# Side-chain replacements in a nanobody directed at a FeoC domain

The surface covered by the nanobody combined helices, β-strands and neighboring loops, with a mixture of polar and nonpolar side chains. It belonged to the transcriptional regulator HTH-type FeoC domain-containing protein from the PVC group of bacteria.

Target sequence: MFSGIVKLLSERGALSVQEIALALGINSSALRPMLGMLEQKGKVLKVEIPCKKACTGGCTESDSMTFYKVRP

Starting nanobody (VHH): QVQLQESGGGLVQAGGSLRLSCAASGSTSNVIATGWYRQAPGKEREFVAAIFRYGITKYRDSVKGRFTISRDNAKNTVYLQMNSLKPEDTAVYYCAAIDIEGPRVYYYWGQGTQVTVSS

Structure prediction before any mutation:
Amino acid sequence: MFSGIVKLLSERGALSVQEIALALGINSSALRPMLGMLEQKGKVLKVEIPCKKACTGGCTESDSMTFYKVRP
Amino acid sequence: QVQLQESGGGLVQAGGSLRLSCAASGSTSNVIATGWYRQAPGKEREFVAAIFRYGITKYRDSVKGRFTISRDNAKNTVYLQMNSLKPEDTAVYYCAAIDIEGPRVYYYWGQGTQVTVSS
């Protein structure tokens, strides 16, 4: 599962938590701890898009505003 | 770099429809989302809708059910179908592309297209 996340991000670039969850067929609650561990191990970068610039007035899902990509 | 060109704006009566187009060119491989923002005179620019690279869409609450964002990958073009238009939808509509490079977020903007909804 951890290698599957890294492989997906290597192939597709930066993805939101929701996009990763959909691509791997797992729910976001199971995915978040795995992404946290990968970030802690230095395998992925977490990129947050500020709600004010990307999603004003309709920014209700944190998963769509947080992206991950493979750490170079 | 990404270049964006909007089209499809105009004058329409309340209750009417318009379809905006945003044609993208240049280096689009790192673009994670393309969307629409709008700005009325004297107001801050506000989010309208976005389509993410792999098909997830997001909308401002006030336009849900009336506006639909879609993409034609073959034409590198994103569309905003605007139905049931209201005078409060009057604004300059800007296409935006969102790119992530390293830890940085970059926005690329078109020049805008005017939408005017008369009562």

All structures were computed, so every effect on binding is a prediction rather than a measurement. Each mutant was built on, and compared with, the best design up to that point, called the current lead. Numbering is sequential along each chain, not by an antibody scheme, and residues belong to the nanobody unless marked as the target's.

1. Y107M, in CDR3, ranked about the same as the starting design and was not kept. It exchanged an aromatic ring for a flexible, nonpolar side chain. Neither nanobody could be placed reliably on the target, so their contacts could not be compared.

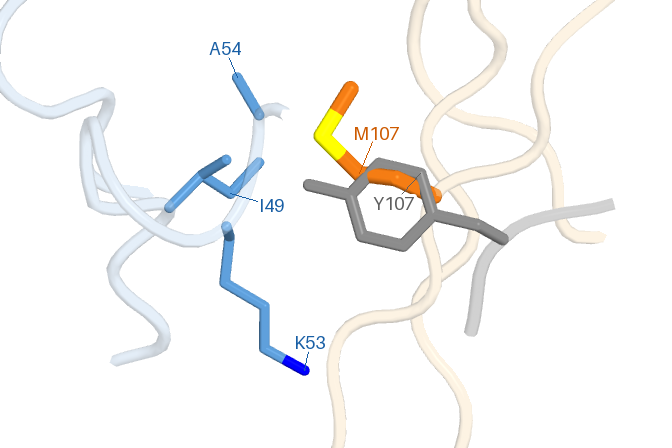
Y107M near target Ile49, Lys53 and Ala54, with the old side chain in gray, the new one in orange and target residues in blue. Throughout, dashed lines are the polar contacts of just the one model drawn; the text counts only contacts that most of the models share.

2. Y54T/Y107R was a poorer predicted binder. Tyrosines in CDR2 and CDR3 gave way to a small polar residue and a charged one. The loss of aromatic surface may have mattered, but the binding geometry remained uncertain.

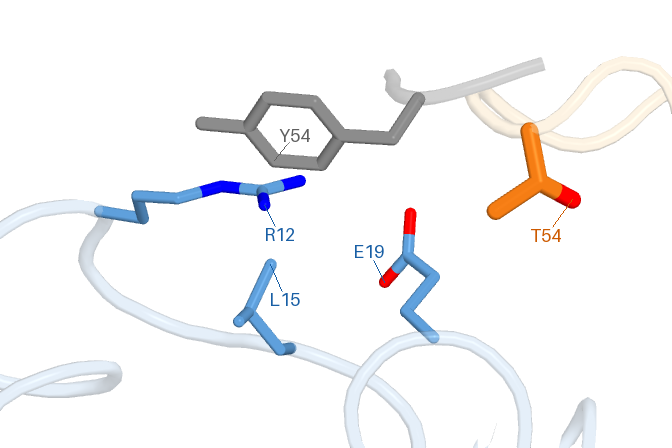
Y54T beside target Arg12, Leu15 and Glu19.

3. Y54W/V105L was predicted to be tolerated, without displacing the current lead. Both replacements were conservative, leaving position 54 aromatic and position 105, in CDR3, aliphatic. The model again gave no dependable contacts.

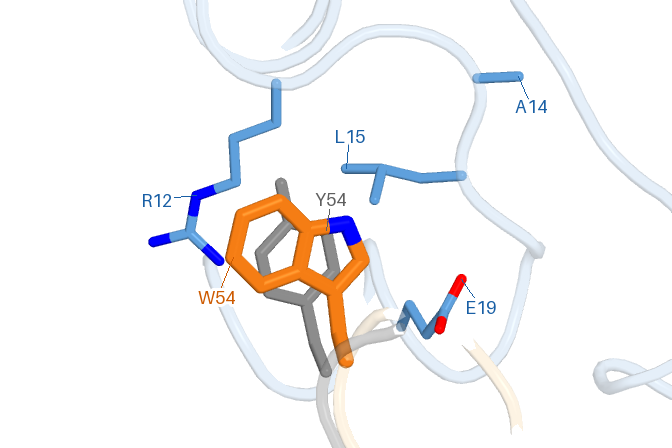
Y54W with target Arg12, Ala14, Leu15 and Glu19.

4. Y54D/K58N ranked worse. The pair made CDR2 more negative by adding a carboxylate and removing a lysine. With the nanobody's orientation unresolved, the decline could not be traced to a particular interaction.

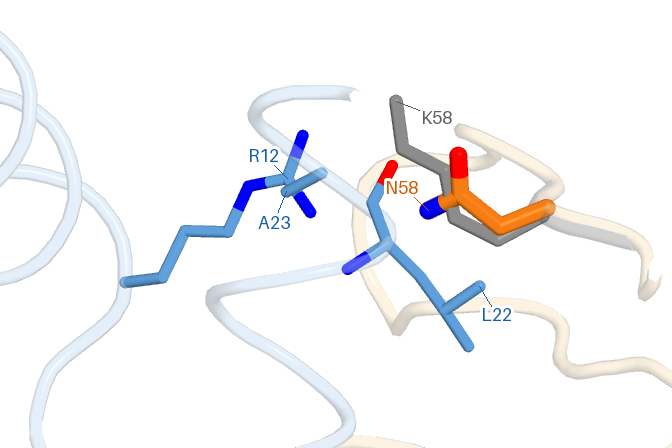
K58N near target Arg12, Leu22 and Ala23, with the old binder superimposed on the new pose.

5. I56R, in CDR2, left the ranking essentially unchanged. This mutant did adopt a credible pose, in which Arg56 lay against target Gln18 and formed a hydrogen bond with it. A plausible contact was thus not sufficient for a better rank, and Ile56 was retained.

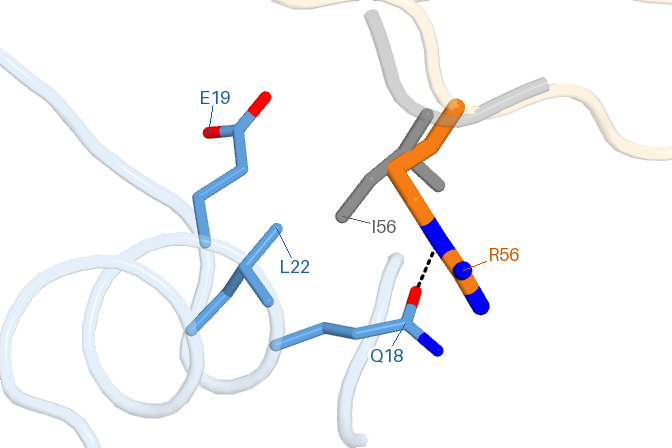
I56R beside target Gln18, Glu19 and Leu22.

6. I32Y/F52N was predicted to be damaging. It enlarged a CDR1 side chain while reducing a CDR2 ring to a small amide. Neither the mutant nor its parent had a well-defined interface from which to read a cause.

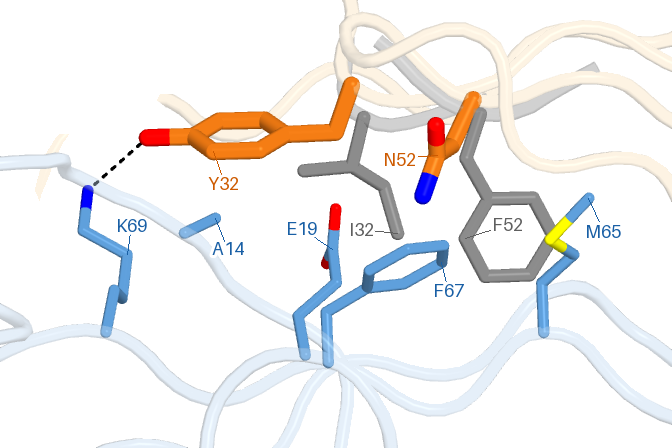
I32Y/F52N with target Ala14, Glu19, Met65, Phe67 and Lys69, the old binder overlaid on the new pose.

7. K58G/P103T ranked about level with the current lead, which was still the starting design. Adding a glycine to CDR2 and removing a proline from CDR3 could each loosen the backbone, but the placement was too uncertain to show any effect on contacts. The mutant was set aside.

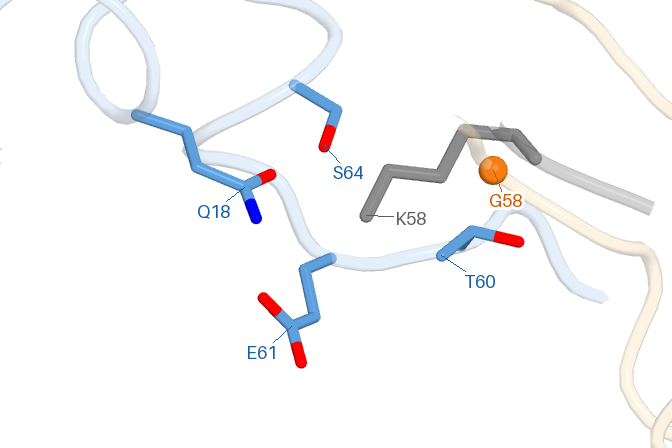
K58G near target Gln18, Thr60, Glu61 and Ser64.

8. Y54K/I100V was predicted to destabilize the complex, again without a reliable pose. Threonine, aspartate and lysine at position 54 had now all appeared in poorer mutants, suggesting that polar or charged side chains suited it badly. Each came with a second replacement, however, here a shortening of Ile100 in CDR3.

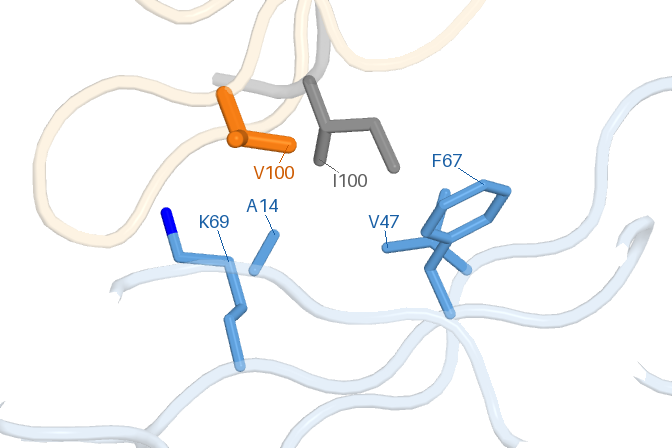
I100V with target Ala14, Val47, Phe67 and Lys69.

9. A33R/Y107F ranked better and became the current lead. Unlike its parent, it took up a well-defined pose, with Phe107 resting on target Ile49 and Ala54, and Arg33 of CDR1 just grazing target Met65. Removing the tyrosine hydroxyl may have suited the ring to its nonpolar neighbors, although the gain could not be assigned to either replacement alone.

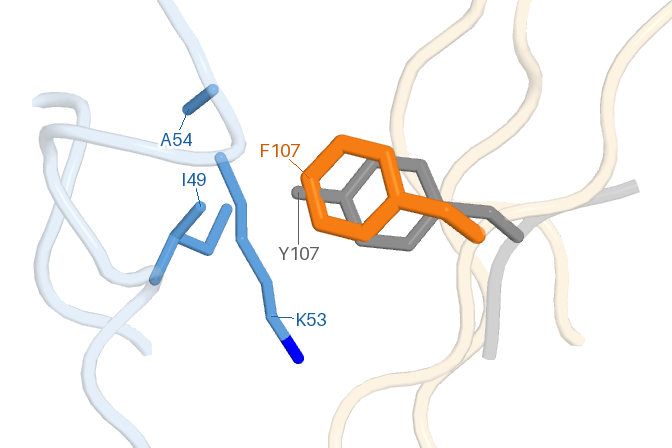
Y107F beside target Ile49, Lys53 and Ala54.

10. I56R, made this time on the new lead, gave a poorer predicted binder. Ile56 had packed against Gln18, Glu19 and Leu22 on a target helix. Arg56 contacted only target Gln18, and while it gained a hydrogen bond there, Lys58 lost its own bond to that residue. The mutant apparently gave up packing merely to swap hydrogen-bond donors. A replacement that was neutral in one background could therefore be costly in another.

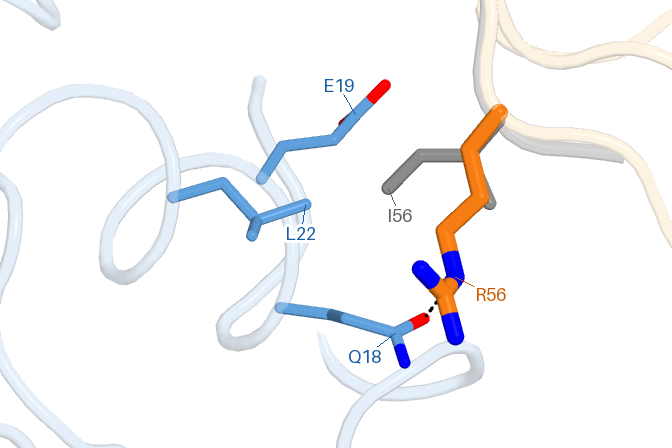
I56R and the target residues Gln18, Glu19 and Leu22.

11. I32V/P103T was predicted to be advantageous, and both replacements were carried forward. Val32 leaned on target Phe67 as isoleucine had, while Thr103, like proline, only brushed target Leu45 and Val47. These unchanged contacts did not explain the improvement.

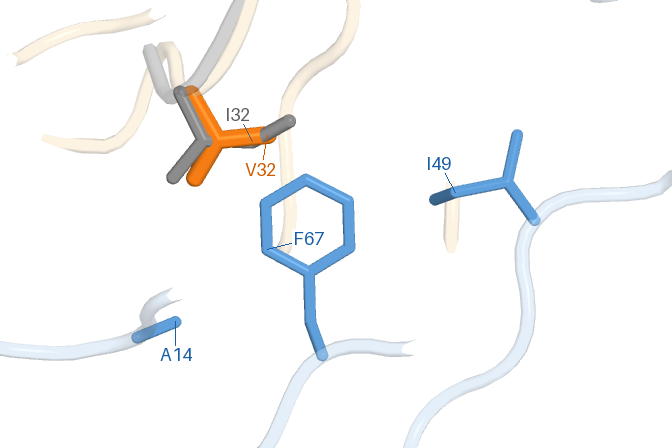
I32V near target Ala14, Ile49 and Phe67.

12. R53A, in CDR2, was predicted to be tolerated but was not adopted. Arg53 had formed a hydrogen bond to the backbone of target Arg12, whereas alanine made only marginal contact with target Glu19. Elsewhere, Val32 gained target Ala14, Tyr54 traded target Leu15 for Glu19 and Ala23, and Val105 lost target Pro50. This repacking may have offset the missing bond.

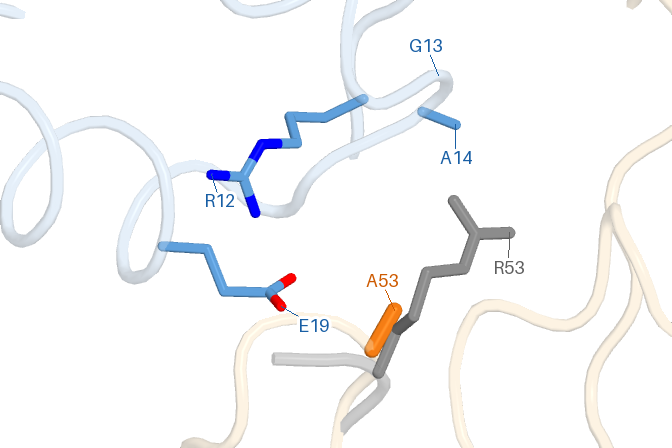
R53A with target Arg12, Gly13, Ala14 and Glu19.

13. Y54L ranked far better and became the current lead. Leu54 preserved the tyrosine's packing against target Arg12 and Leu15, and added both packing and a backbone hydrogen bond with target Glu19. Its neighbor Arg53 gained a hydrogen bond to the backbone of target Ala14. Val32 also reached that alanine, and framework Phe47 met target Thr56, although Val105 lost target Pro50.

    Because this replacement was made alone, the gain belonged to it. The more compact, nonpolar leucine probably allowed CDR2 to seat more closely, with benefits elsewhere in the interface.

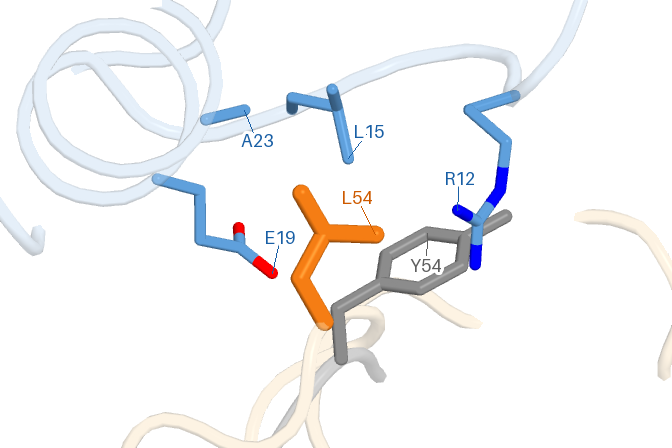
Y54L beside target Arg12, Leu15, Glu19 and Ala23.

14. R33L/F52V was predicted to destabilize the complex. The ring of Phe52 had spanned target Ser16, Glu19, Ser64 and Phe67, of which valine reached only Glu19. Leu33 made no lasting contact, where arginine had skimmed target Ala54, Thr56 and Met65. The lost ring seemed the likelier cause, but the two effects were not separated.

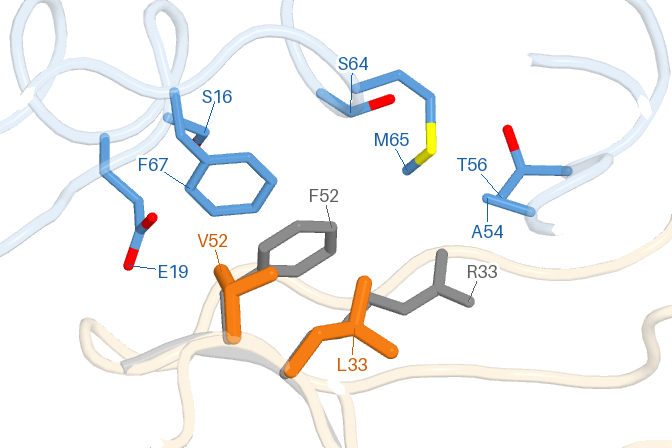
R33L/F52V with target Ser16, Glu19, Ala54, Thr56, Ser64, Met65 and Phe67.

15. I100Y/T103V was a far poorer predicted binder. Ile100 had rested on the target's strand residues Val47 and Phe67. Tyrosine instead lay against target Ala14 and Lys69, with a hydrogen bond to the alanine's backbone, and Gly102 lost its backbone hydrogen bond to target Lys69. Val103 stayed peripheral, scarcely reaching target Val47. The tyrosine may have been too bulky for the isoleucine's site and so disturbed CDR3, though a contribution from T103V could not be excluded.

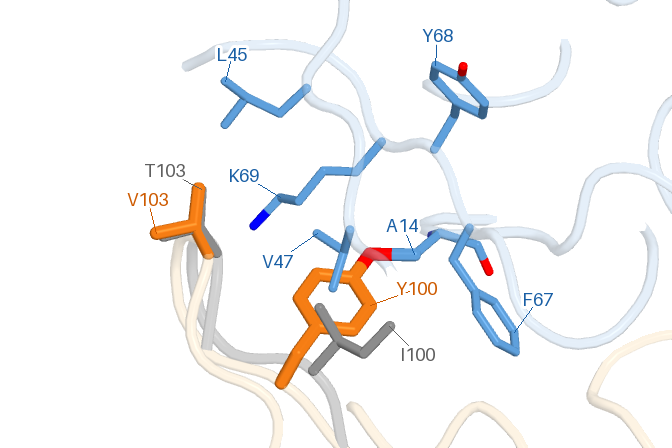
I100Y/T103V near target Ala14, Leu45, Val47, Phe67, Tyr68 and Lys69.

16. V32Y/I56L ranked worse. Tyr32 kept the valine's contacts with target Ala14 and Phe67 and added target Gly13, but Arg53 lost its hydrogen bond to the backbone of target Ala14. Leu56 held on to target Gln18 and Glu19 while missing Leu22. Crowding at position 32, altered branching at position 56, or both could have been responsible.

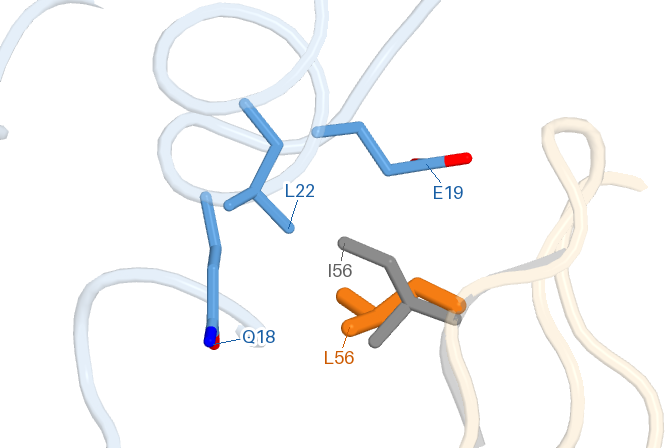
I56L beside target Gln18, Glu19 and Leu22.

17. R33A/F52M was predicted to be damaging. Met52 maintained packing with target Glu19 and Ser64 but not with Ser16 or Phe67, and Ala33 gave up the arginine's light contacts. A flexible chain seemed an incomplete substitute for the flat ring, although the loss of Arg33 again confounded the comparison.

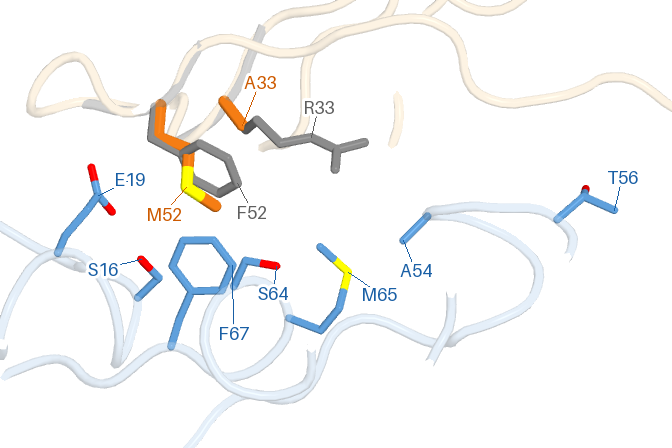
R33A/F52M with target Ser16, Glu19, Ala54, Thr56, Ser64, Met65 and Phe67.

18. F52N/L54V ranked far worse. The packing of both residues shrank to target Glu19 alone. Asn52 formed a hydrogen bond to that glutamate, but the backbone bond from position 54 disappeared, as did the contact of Phe47 with target Thr56 and the bond from Lys58 to target Gln18. The new polar interaction apparently could not compensate for so much lost packing.

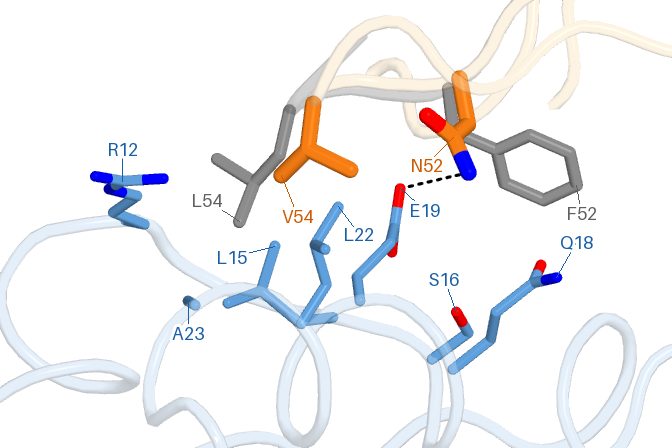
F52N/L54V near target Arg12, Leu15, Ser16, Gln18, Glu19, Leu22 and Ala23.

The best design of the series was mutant 13. It differed from the starting nanobody by I32V/A33R/Y54L/P103T/Y107F, ranked far better than it, and had a confidently modeled interface.

Final sequence: QVQLQESGGGLVQAGGSLRLSCAASGSTSNVVRTGWYRQAPGKEREFVAAIFRLGITKYRDSVKGRFTISRDNAKNTVYLQMNSLKPEDTAVYYCAAIDIEGTRVYFYWGQGTQVTVSS

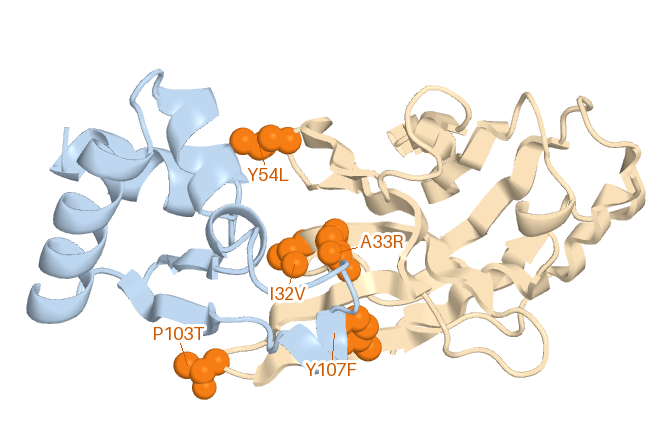
The whole final complex, with the target in pale blue, the binder in pale orange and the side chains that differ from the start as orange spheres.

Taken together, the predictions favored a binder whose CDR2 fitted closely around target Glu19. This meant leucine at position 54, the only replacement shown to help on its own; a broad phenylalanine ring at 52, reaching across to target Phe67; and isoleucine at 56, extending to target Leu22. Arg53 added hydrogen bonds to the target backbone and Lys58 bonded to target Gln18, although alanine was tolerated at 53 in an earlier lead.

Over the target's strands and adjoining loops, the predictions favored nonpolar side chains of matching size: Val32 against target Ala14 and Phe67, Ile100 against target Val47 and Phe67, and Ile98, Val105 and Phe107 around target Ile49. The backbone of Gly102 bonded to target Lys69, while framework Tyr37 and Phe47 covered target Ala54 to Thr56. Arg33 and Thr103 entered in improved mutants, but their contacts were faint and their individual value remained unknown.

The predictions disfavored arginine at 56 once the interface was well defined. On the less direct evidence of paired replacements, they also disfavored removing the ring at 52, placing short or charged side chains at 54, and introducing tyrosine at 32 or 100. Mutants that gained a hydrogen bond at the expense of established packing repeatedly ranked worse.